User: The target is ClpS from Bacteroidota, the adaptor of the ATP-dependent Clp protease, and the design is an 86-residue minibinder.

Target sequence: MDSNYTSRPQKISSEDTDNQRQASLVLHNDDTNTFDYVMETLVEVCNHSLTQAEQCATITHYKGKCEVRSGPYYEMKELRYQLISRGLKASVDH

Starting binder: DDDDDAFDAAEFLRRALDNRPFRSPRMSDSPPVLLRYLIARQEFYIRALREFERRSRSFTRRRAIREMIRWAERNRRLLQRLLAEQ

Predicted starting complex, target first:
């Protein structure tokens, strides 16, 4: 009976590390959407308070972009997809 | 005071904003247009918060609402200063 306990130590692959790295979800200004639509979308997708959403939409207008969330890379990519599907422009930086 | 279930400032304010008497500008509109809208929105927000405060019986809830009003008033003053600089 082979009872040799062989558990290869789990190595953190570069892919796993990249997916767990902190990333930033960035909203970019656009000329299509209303200010309120952007705010409402940030509340729904990014779980902003109304105050956070207003501040982020204002910064986006004035500076051209604003970080709206941060967290694990794979989560930020999923949120980016949701923003884009609702007509906003967004990117993920890490 | 057991009025715990009603302290959802986001929902209260969302309902108030649904009845606002002004339209949202676009993200591409000029800074004075956006600033005037944000000031009007902030003033409407403050009025809604004061109404919510008057309806709240909980000391803790009223105190939280007052803090939100103070923050909103500072933001309004900043927006007014920015508009004046246009």
């Amino acid at each position: 009976m082979d009872s040799n306990y062989t558990s290869r130590p789990q190595k953190i692959s570069s892919e796993d590390t990249d997916n767990q790295r902190q990333a930033s979800l960035v909203l970019h200004n656009d000329d299509t959407n209303t200010f309120d639509y952007v705010m409402e979308t940030l509340v729904e997708v990014c779980n902003h308070s109304l105050t956070q959403a207003e501040q982020c939409a204002t910064i986006t207008h004035y500076k051209g972009k604003c970080e709206v969330r941060s967290g694990p890379y794979y989560e930020m990519k999923e949120l980016r997809y949701q923003l884009i599907s609702r007509g906003l422009k967004a990117s993920v930086d890490h | 005071d057991d009025d715990d279930d009603a302290f959802d400032a986001a929902e209260f304010l969302r309902r108030a904003l649904d009845n606002r008497p002004f339209r949202s500008p676009r993200m591409s509109d000029s800074p004075p247009v956006l600033l005037r809208y944000l000031i009007a929105r902030q003033e409407f927000y403050i009025r809604a918060l004061r109404e919510f405060e008057r309806r709240s019986r909980s000391f803790t809830r009223r105190r939280a609402i007052r803090e939100m009003i103070r923050w909103a008033e500072r933001n309004r003053r900043l927006l007014q200063r920015l508009l004046a600089e246009q």

What is the site like?

Reply: The target's helices present nonpolar F35, V38, M39 and A57, acidic D36 and E54, and the rings of H61 and Y62, beside a polar loop carrying N29, D31 and N33. The binder meets them with a loop and its second helix. Every structure and binding outcome here is computed, not measured.

User: The first step makes two binder loop edits, R20L and M27F. R20 forms a salt bridge with target D36, and M27 nestles among target N29, F35, V38, A57, T60 and H61. Gain, loss or no change?

Reply: A predicted loss, so the starting design remains the current lead. No reliable pose emerges. The rigid ring may fit poorly, or the lost charge may matter; this step cannot separate them.

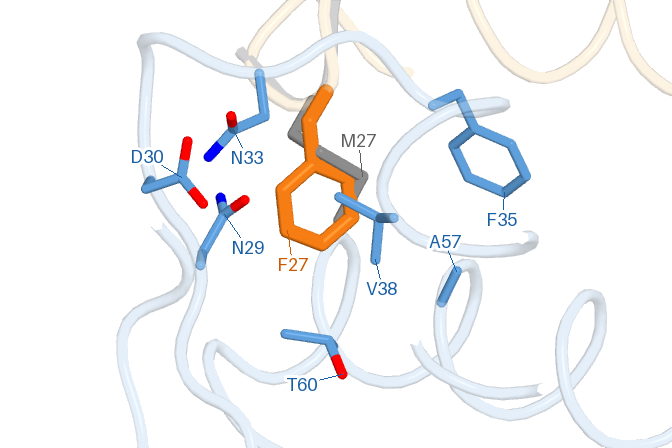
Binder edit M27F beside target F35, V38 and A57, with the old side chain gray, the new one orange and target residues blue. Dashes in these pictures mark polar contacts in a single prediction; a bond that most other predictions lack is treated as absent in the text.

User: In the binder, loop residue D29 grazes target H61. On helix 2, L38 rests against target F35, E54 and T58, while R41 pairs with target D36 and touches M39. Do D29T, L38N and R41L reduce binding?

Reply: Yes, they reduce predicted binding, and the binder cannot be placed with confidence. Losing a nonpolar contact and a salt bridge together is a plausible cause.

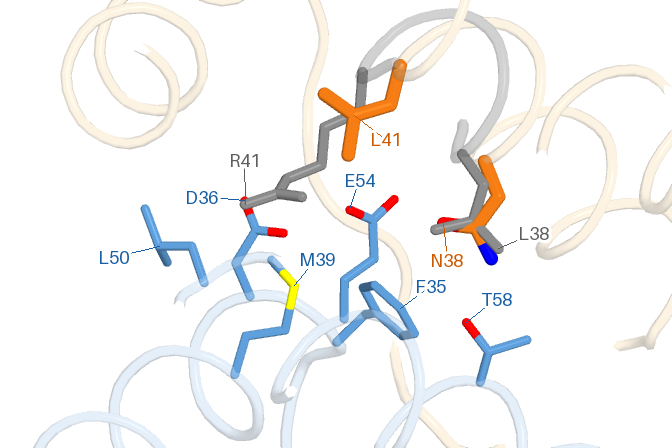
L38N and R41L with target F35, D36, M39 and E54.

User: What about M27L alone, replacing the methionine lodged against target F35, V38 and A57: stronger or weaker?

Reply: Weaker, in the prediction, with no dependable pose. Leucine is also hydrophobic, which suggests that methionine's slender, unbranched shape matters.

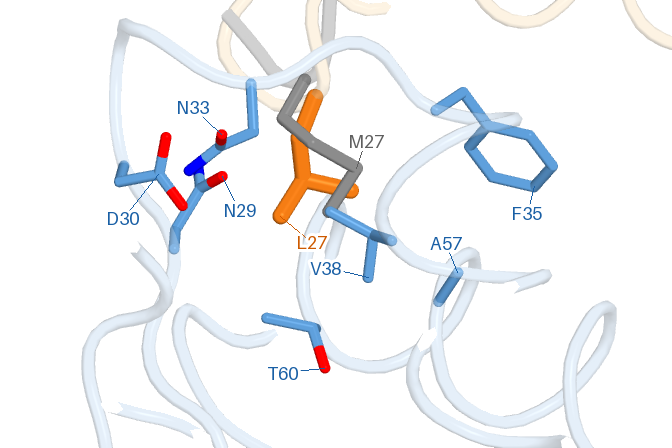
M27L with target F35, V38, A57 and T60.

User: Binder loop residue S24 touches target D36 and hydrogen-bonds to the backbone there and at F35. Does S24R, together with M27L, loosen the binder's hold?

Reply: Yes, the predicted hold is greatly reduced. The pose is uncertain, but arginine may compound the leucine's cost by crowding a spot close to the target backbone.

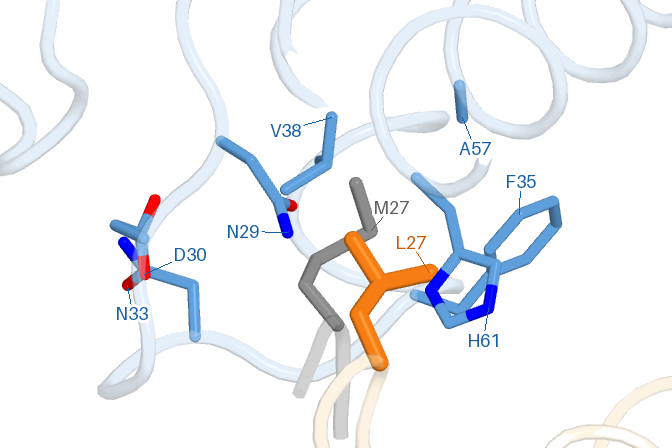
M27L laid onto the earlier design's pose, with target F35, V38 and H61.

User: Binder M27 and L38 both lean on target F35. Do M27Q and L38F make the binder less effective?

Reply: Yes, far less effective as modelled, with no trustworthy placement. Glutamine brings a polar amide into largely nonpolar surroundings and phenylalanine adds bulk, so either could be responsible.

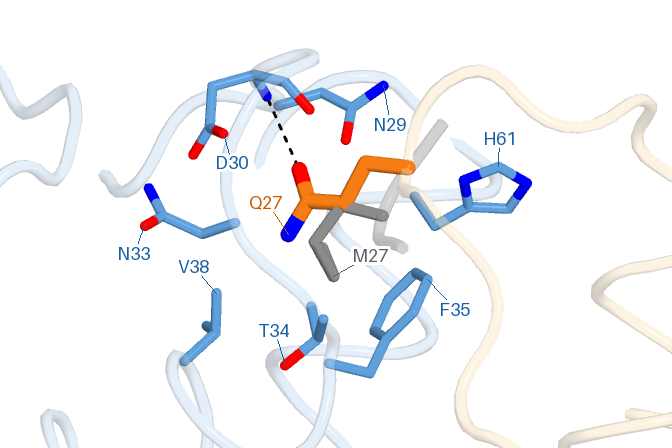
M27Q with target N29, F35, V38 and H61.

User: A10, in binder helix 1, has no steady target contact. Gain, loss or no change from A10G?

Reply: Essentially no predicted change. Glycine just brushes target L50, apparently adding little, and the starting design is still the current lead.

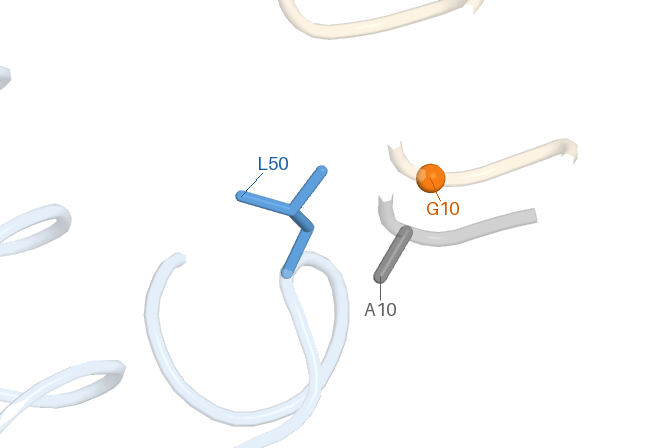
A10G with target L50.

User: P31, in binder helix 2, lightly touches target H61 and Y62. Does P31N reduce binding?

Reply: No, it increases predicted binding and gives the new current lead. Asparagine hydrogen-bonds to target H61 and lies against Y62. The likely advantage is an amide that can engage a polar ring, which proline's side chain lacks.

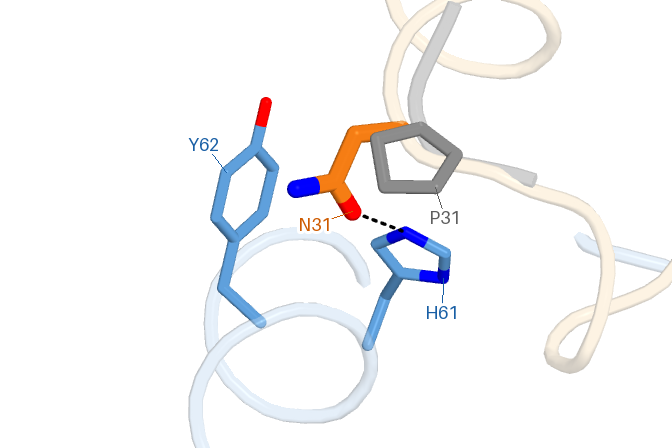
P31N with target H61 and Y62.

User: Next come S24Y and M27S, replacing the serine bonded to the target backbone and the methionine beside target V38 and A57. Stronger or weaker?

Reply: Much weaker by prediction, and no pose is convincing. Serine is probably too short to fill the methionine's space, while tyrosine may be too large for binder position 24.

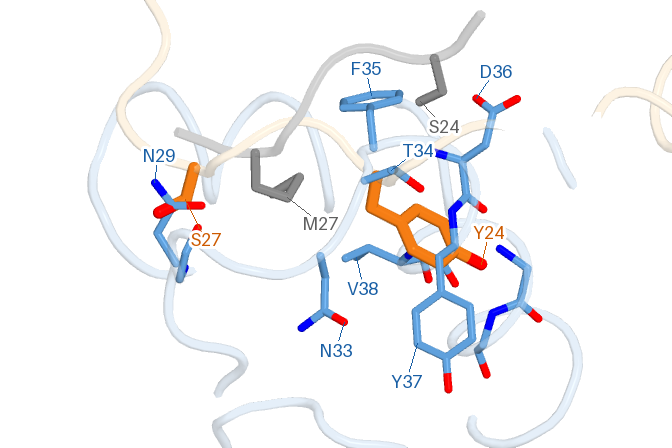
M27S and S24Y laid onto the earlier design's pose, with target N33, F35, D36 and V38.

User: N75, in binder helix 3, makes no lasting target contact. Does N75K weaken the hold?

Reply: No, the modelled hold becomes firmer, and the edit joins the current lead. Lysine forms a salt bridge with target E54, although binder L35 loses its packing against target Y62. The longer, positive side chain presumably gains more than that costs.

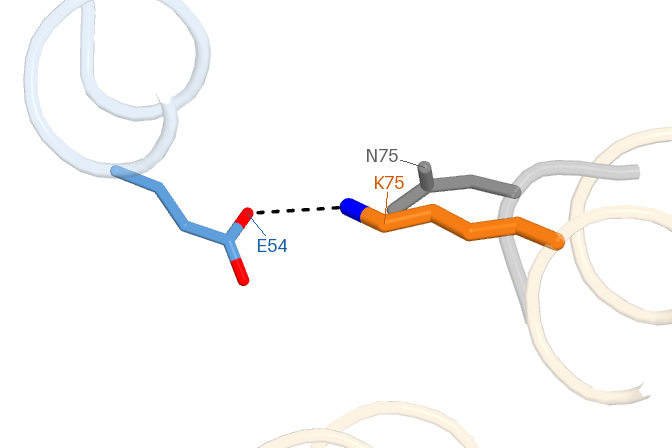
N75K with target E54.

User: Binder A10 still lacks a steady partner, and loop residue S28 rests on target D31. Do A10D and S28N render the binder less effective?

Reply: No, more effective in the prediction, and both are kept. Binder D10 sits against target S49 and hydrogen-bonds to the backbone of L50, while binder N28 retains the contact with target D31. A carboxylate accepting a backbone hydrogen bond could explain the gain, but neither edit is tested alone.

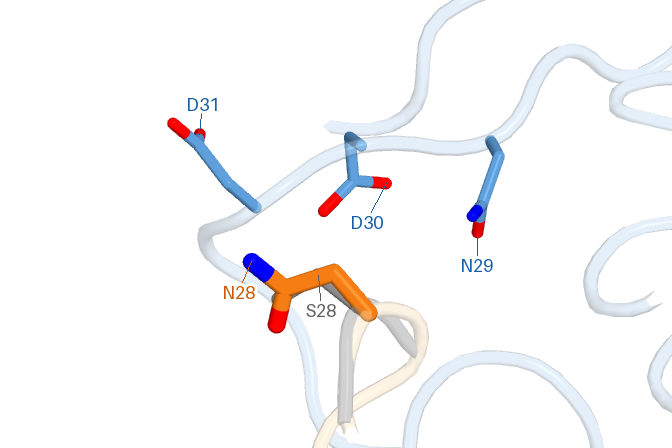
S28N with target N29, D30 and D31.

User: S24T, M27L and K75L alter the binder's bond partner for the target backbone, its methionine against target F35, and its bridge to target E54. Gain, loss or no change?

Reply: A large predicted loss, without a reliable pose. M27L is already unfavorable alone, and removing the lysine's charge or branching the side chain at binder position 24 may add to that.

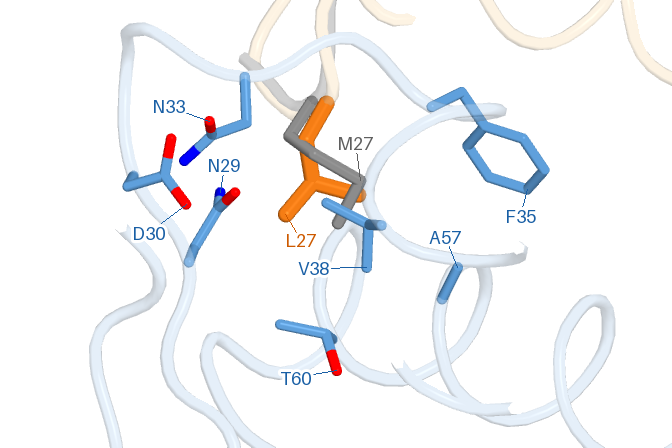
M27L with target N29, F35, V38 and A57.

User: Binder R20 bridges to target D36, binder S24 bonds to the nearby target backbone, and Q42 in binder helix 2 has no steady contact. Do R20L, S24A and Q42Y reduce binding?

Reply: No, computed binding increases, and all three enter the current lead. Binder Y42 lies against target E54 and hydrogen-bonds to it, while binder K75 loses its bridge there. The alanine still fits against target D36 without serine's hydrogen bonds, and the leucine only skims it. The tyrosine may outweigh these losses; in any case, both salt bridges are dispensable in this combination.

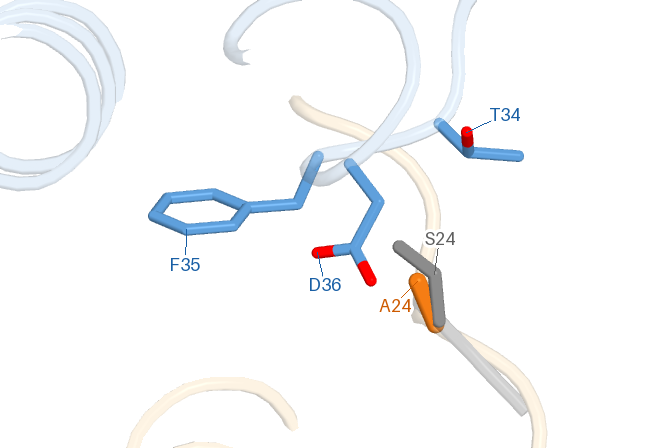
S24A with target T34, F35 and D36.

User: A6P changes a binder loop, and A40G and L49A change helix 2. None of the old residues steadily touches the target. Stronger or weaker?

Reply: Neither; predicted binding is about equal, and the edits are not kept. The new residues also make no steady contact, which probably explains the indifference.

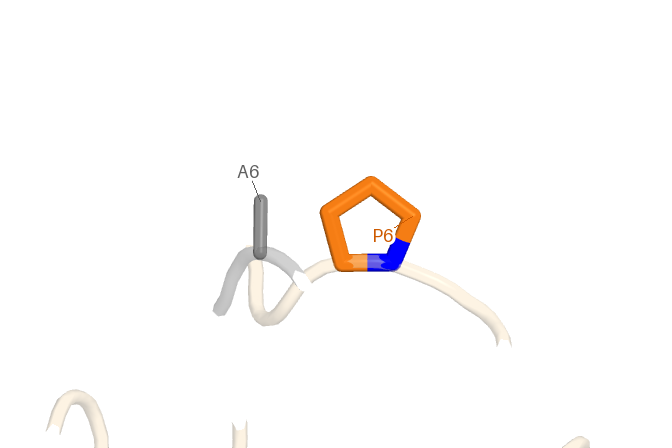
A6P, with no target residue close enough to draw.

User: In the binder loop, L20 skims target D36 and N28 rests against target D31. Do L20N and N28H loosen the hold?

Reply: Yes, the predicted hold is sharply reduced. Neither new residue keeps a steady contact, and the pose shifts: binder M27 stops packing against target N29, and binder L38 against target E54. These loop positions may help seat the wider interface, though the blame cannot be divided.

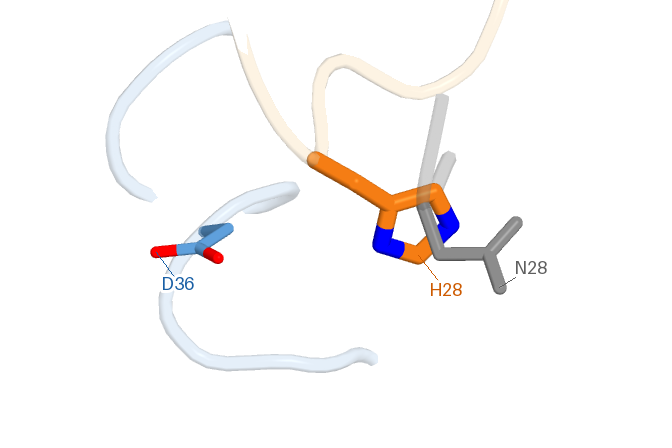
N28H with target D36, the old binder laid onto the new pose.

User: L17, in binder helix 1, grazes target D36, M39 and L50. F59, in binder helix 3, has no steady contact. Do L17A and F59P make the binder less effective?

Reply: No, it is predicted to be more effective, and this becomes the current lead. Alanine only brushes target L50 and proline has no steady partner, so the contacts do not explain the gain.

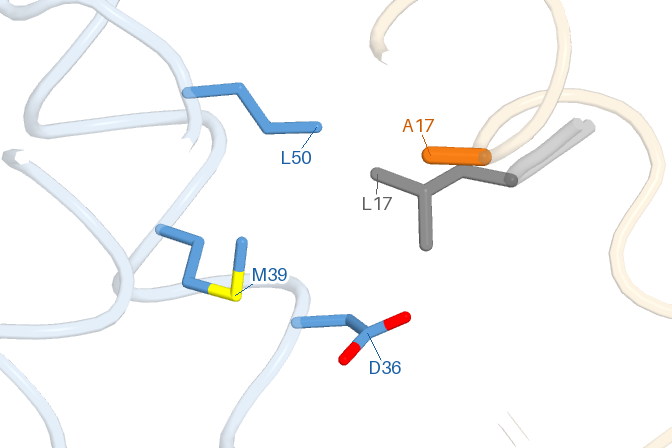
L17A with target D36, M39 and L50.

User: Binder D10 engages target S49 and the L50 backbone, binder A17 brushes target L50, and binder loop residue R26 skims target D31 and N33 through F35. Gain, loss or no change from D10N, A17G and R26V?

Reply: A predicted loss. The asparagine keeps the backbone bond but leaves target S49, the glycine has no steady contact, and the valine settles against target N33. Binder M27 loses its backbone bond to target N29, and binder D18 comes near target E40. Repulsion between those acids, the lost contacts or a helix loosened by glycine could each contribute.

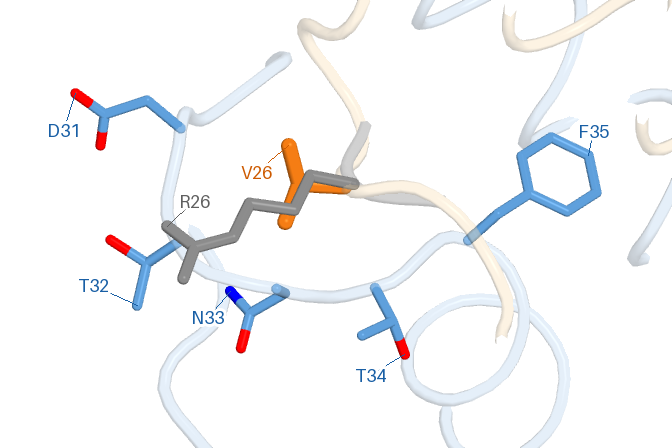
R26V with target D31, N33, T34 and F35.

User: On binder helix 2, N31 bonds to target H61 and touches Y62, L35 grazes that same tyrosine, and Y42 bonds to target E54. Do N31M, L35I and Y42H reduce binding?

Reply: Yes, predicted binding falls steeply. The new methionine touches target H61 and Y62 without a hydrogen bond, the isoleucine has no steady contact, and the histidine scarcely reaches target E54. Target H61 bonds to the backbone of binder D29 instead of M27, binder R26 gains a bond to the target T32 backbone, and binder D18 again approaches target E40. The new bonds apparently cannot make up for the helix's lost polar contacts.

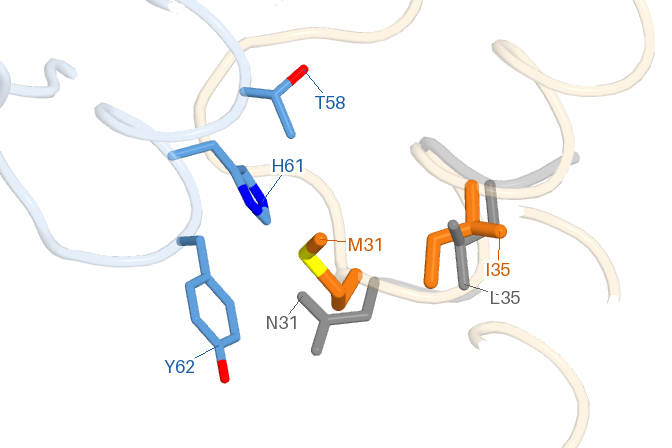
N31M and L35I with target T58, H61 and Y62.

User: Binder M27 still fills its niche, with backbone bonds to target N29, N33 and H61. With M27I alone, is binding stronger or weaker?

Reply: Far weaker, as computed. Isoleucine keeps target F35, V38 and A57 and adds D30, but no longer packs against N29, T60 or H61, and the bond to N29 goes. Binder P25 also loses its packing on target F35. Despite some new contacts elsewhere, a shorter side chain branched near the backbone seems unable to fill the niche as methionine does.

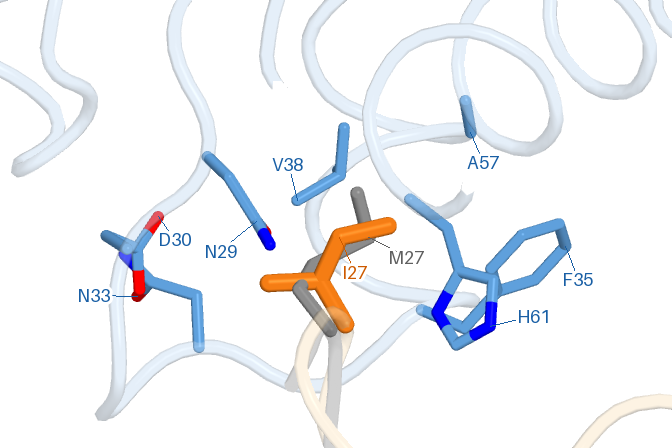
M27I with target D30, F35, V38, A57 and H61.

User: Binder L20 skims target D36, binder N28 touches target D31, and binder L38 lies against target F35 and E54. Do L20K, N28Q and L38M weaken the hold?

Reply: Yes, the expected hold is reduced. Lysine restores a salt bridge to target D36, and glutamine touches target D30 and D31, bonding to the D30 backbone. However, binder M38 leaves target F35, and binder M27 loses its backbone bond to target N29. The added polar contacts probably fail to repay that disturbance.

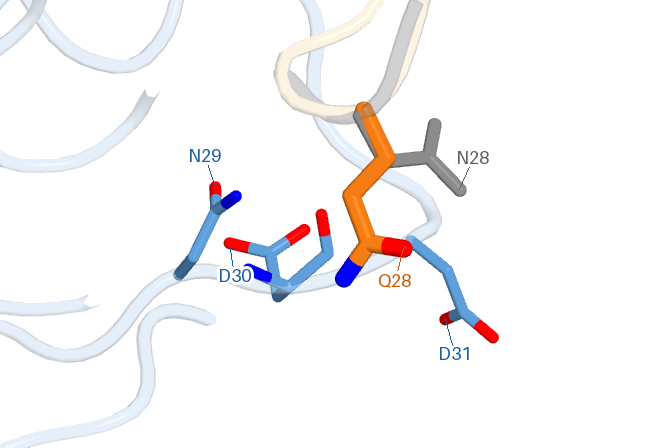
N28Q with target N29, D30 and D31.

User: Which design comes out best, and what does this target want?

Reply: The best is the current lead, carrying A10D, L17A, R20L, S24A, S28N, P31N, Q42Y, F59P and N75K. It is predicted to bind far better than the start, with a confidently modelled interface.

Final binder: DDDDDAFDADEFLRRAADNLPFRAPRMNDSNPVLLRYLIARYEFYIRALREFERRSRSPTRRRAIREMIRWAERKRRLLQRLLAEQ

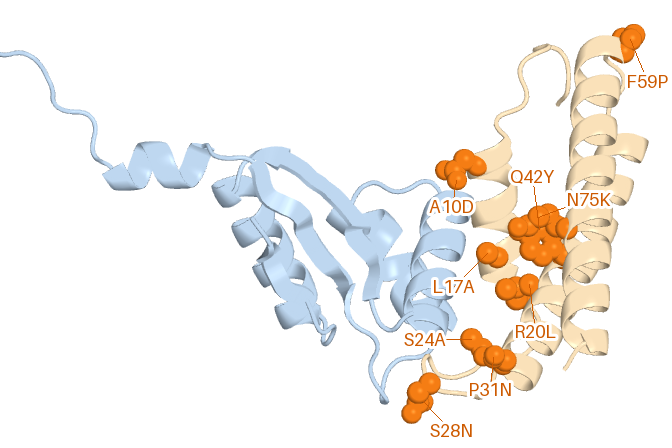
The final complex, with the target pale blue, the binder pale orange and side chains that differ from the start as orange spheres.

Above all, the predictions favor methionine at binder position 27, reaching among target F35, V38, A57, T60 and H61 while its backbone forms hydrogen bonds. Around it, binder P25, L34 and L38 give target F35 nonpolar cover, and binder Y37 and R41 give target D36 a hydrogen bond and a positive charge. Binder R14 bonds to the target H48 backbone and binder W71 touches target T51, though no step probes either.

They also favor asparagine at binder position 31 for target H61 and Y62. With less certainty, because the edits come in groups, they favor a small residue at binder position 24, asparagine at 28, aspartate at 10 for the target L50 backbone, and tyrosine at 42 for target E54.

They argue against branched replacements for binder M27 and, from combined edits only, against aromatic or polar residues there, bulk at 24 and replacing leucine at 38. An extra salt bridge does not appear to be worth disturbing the fit around target F35.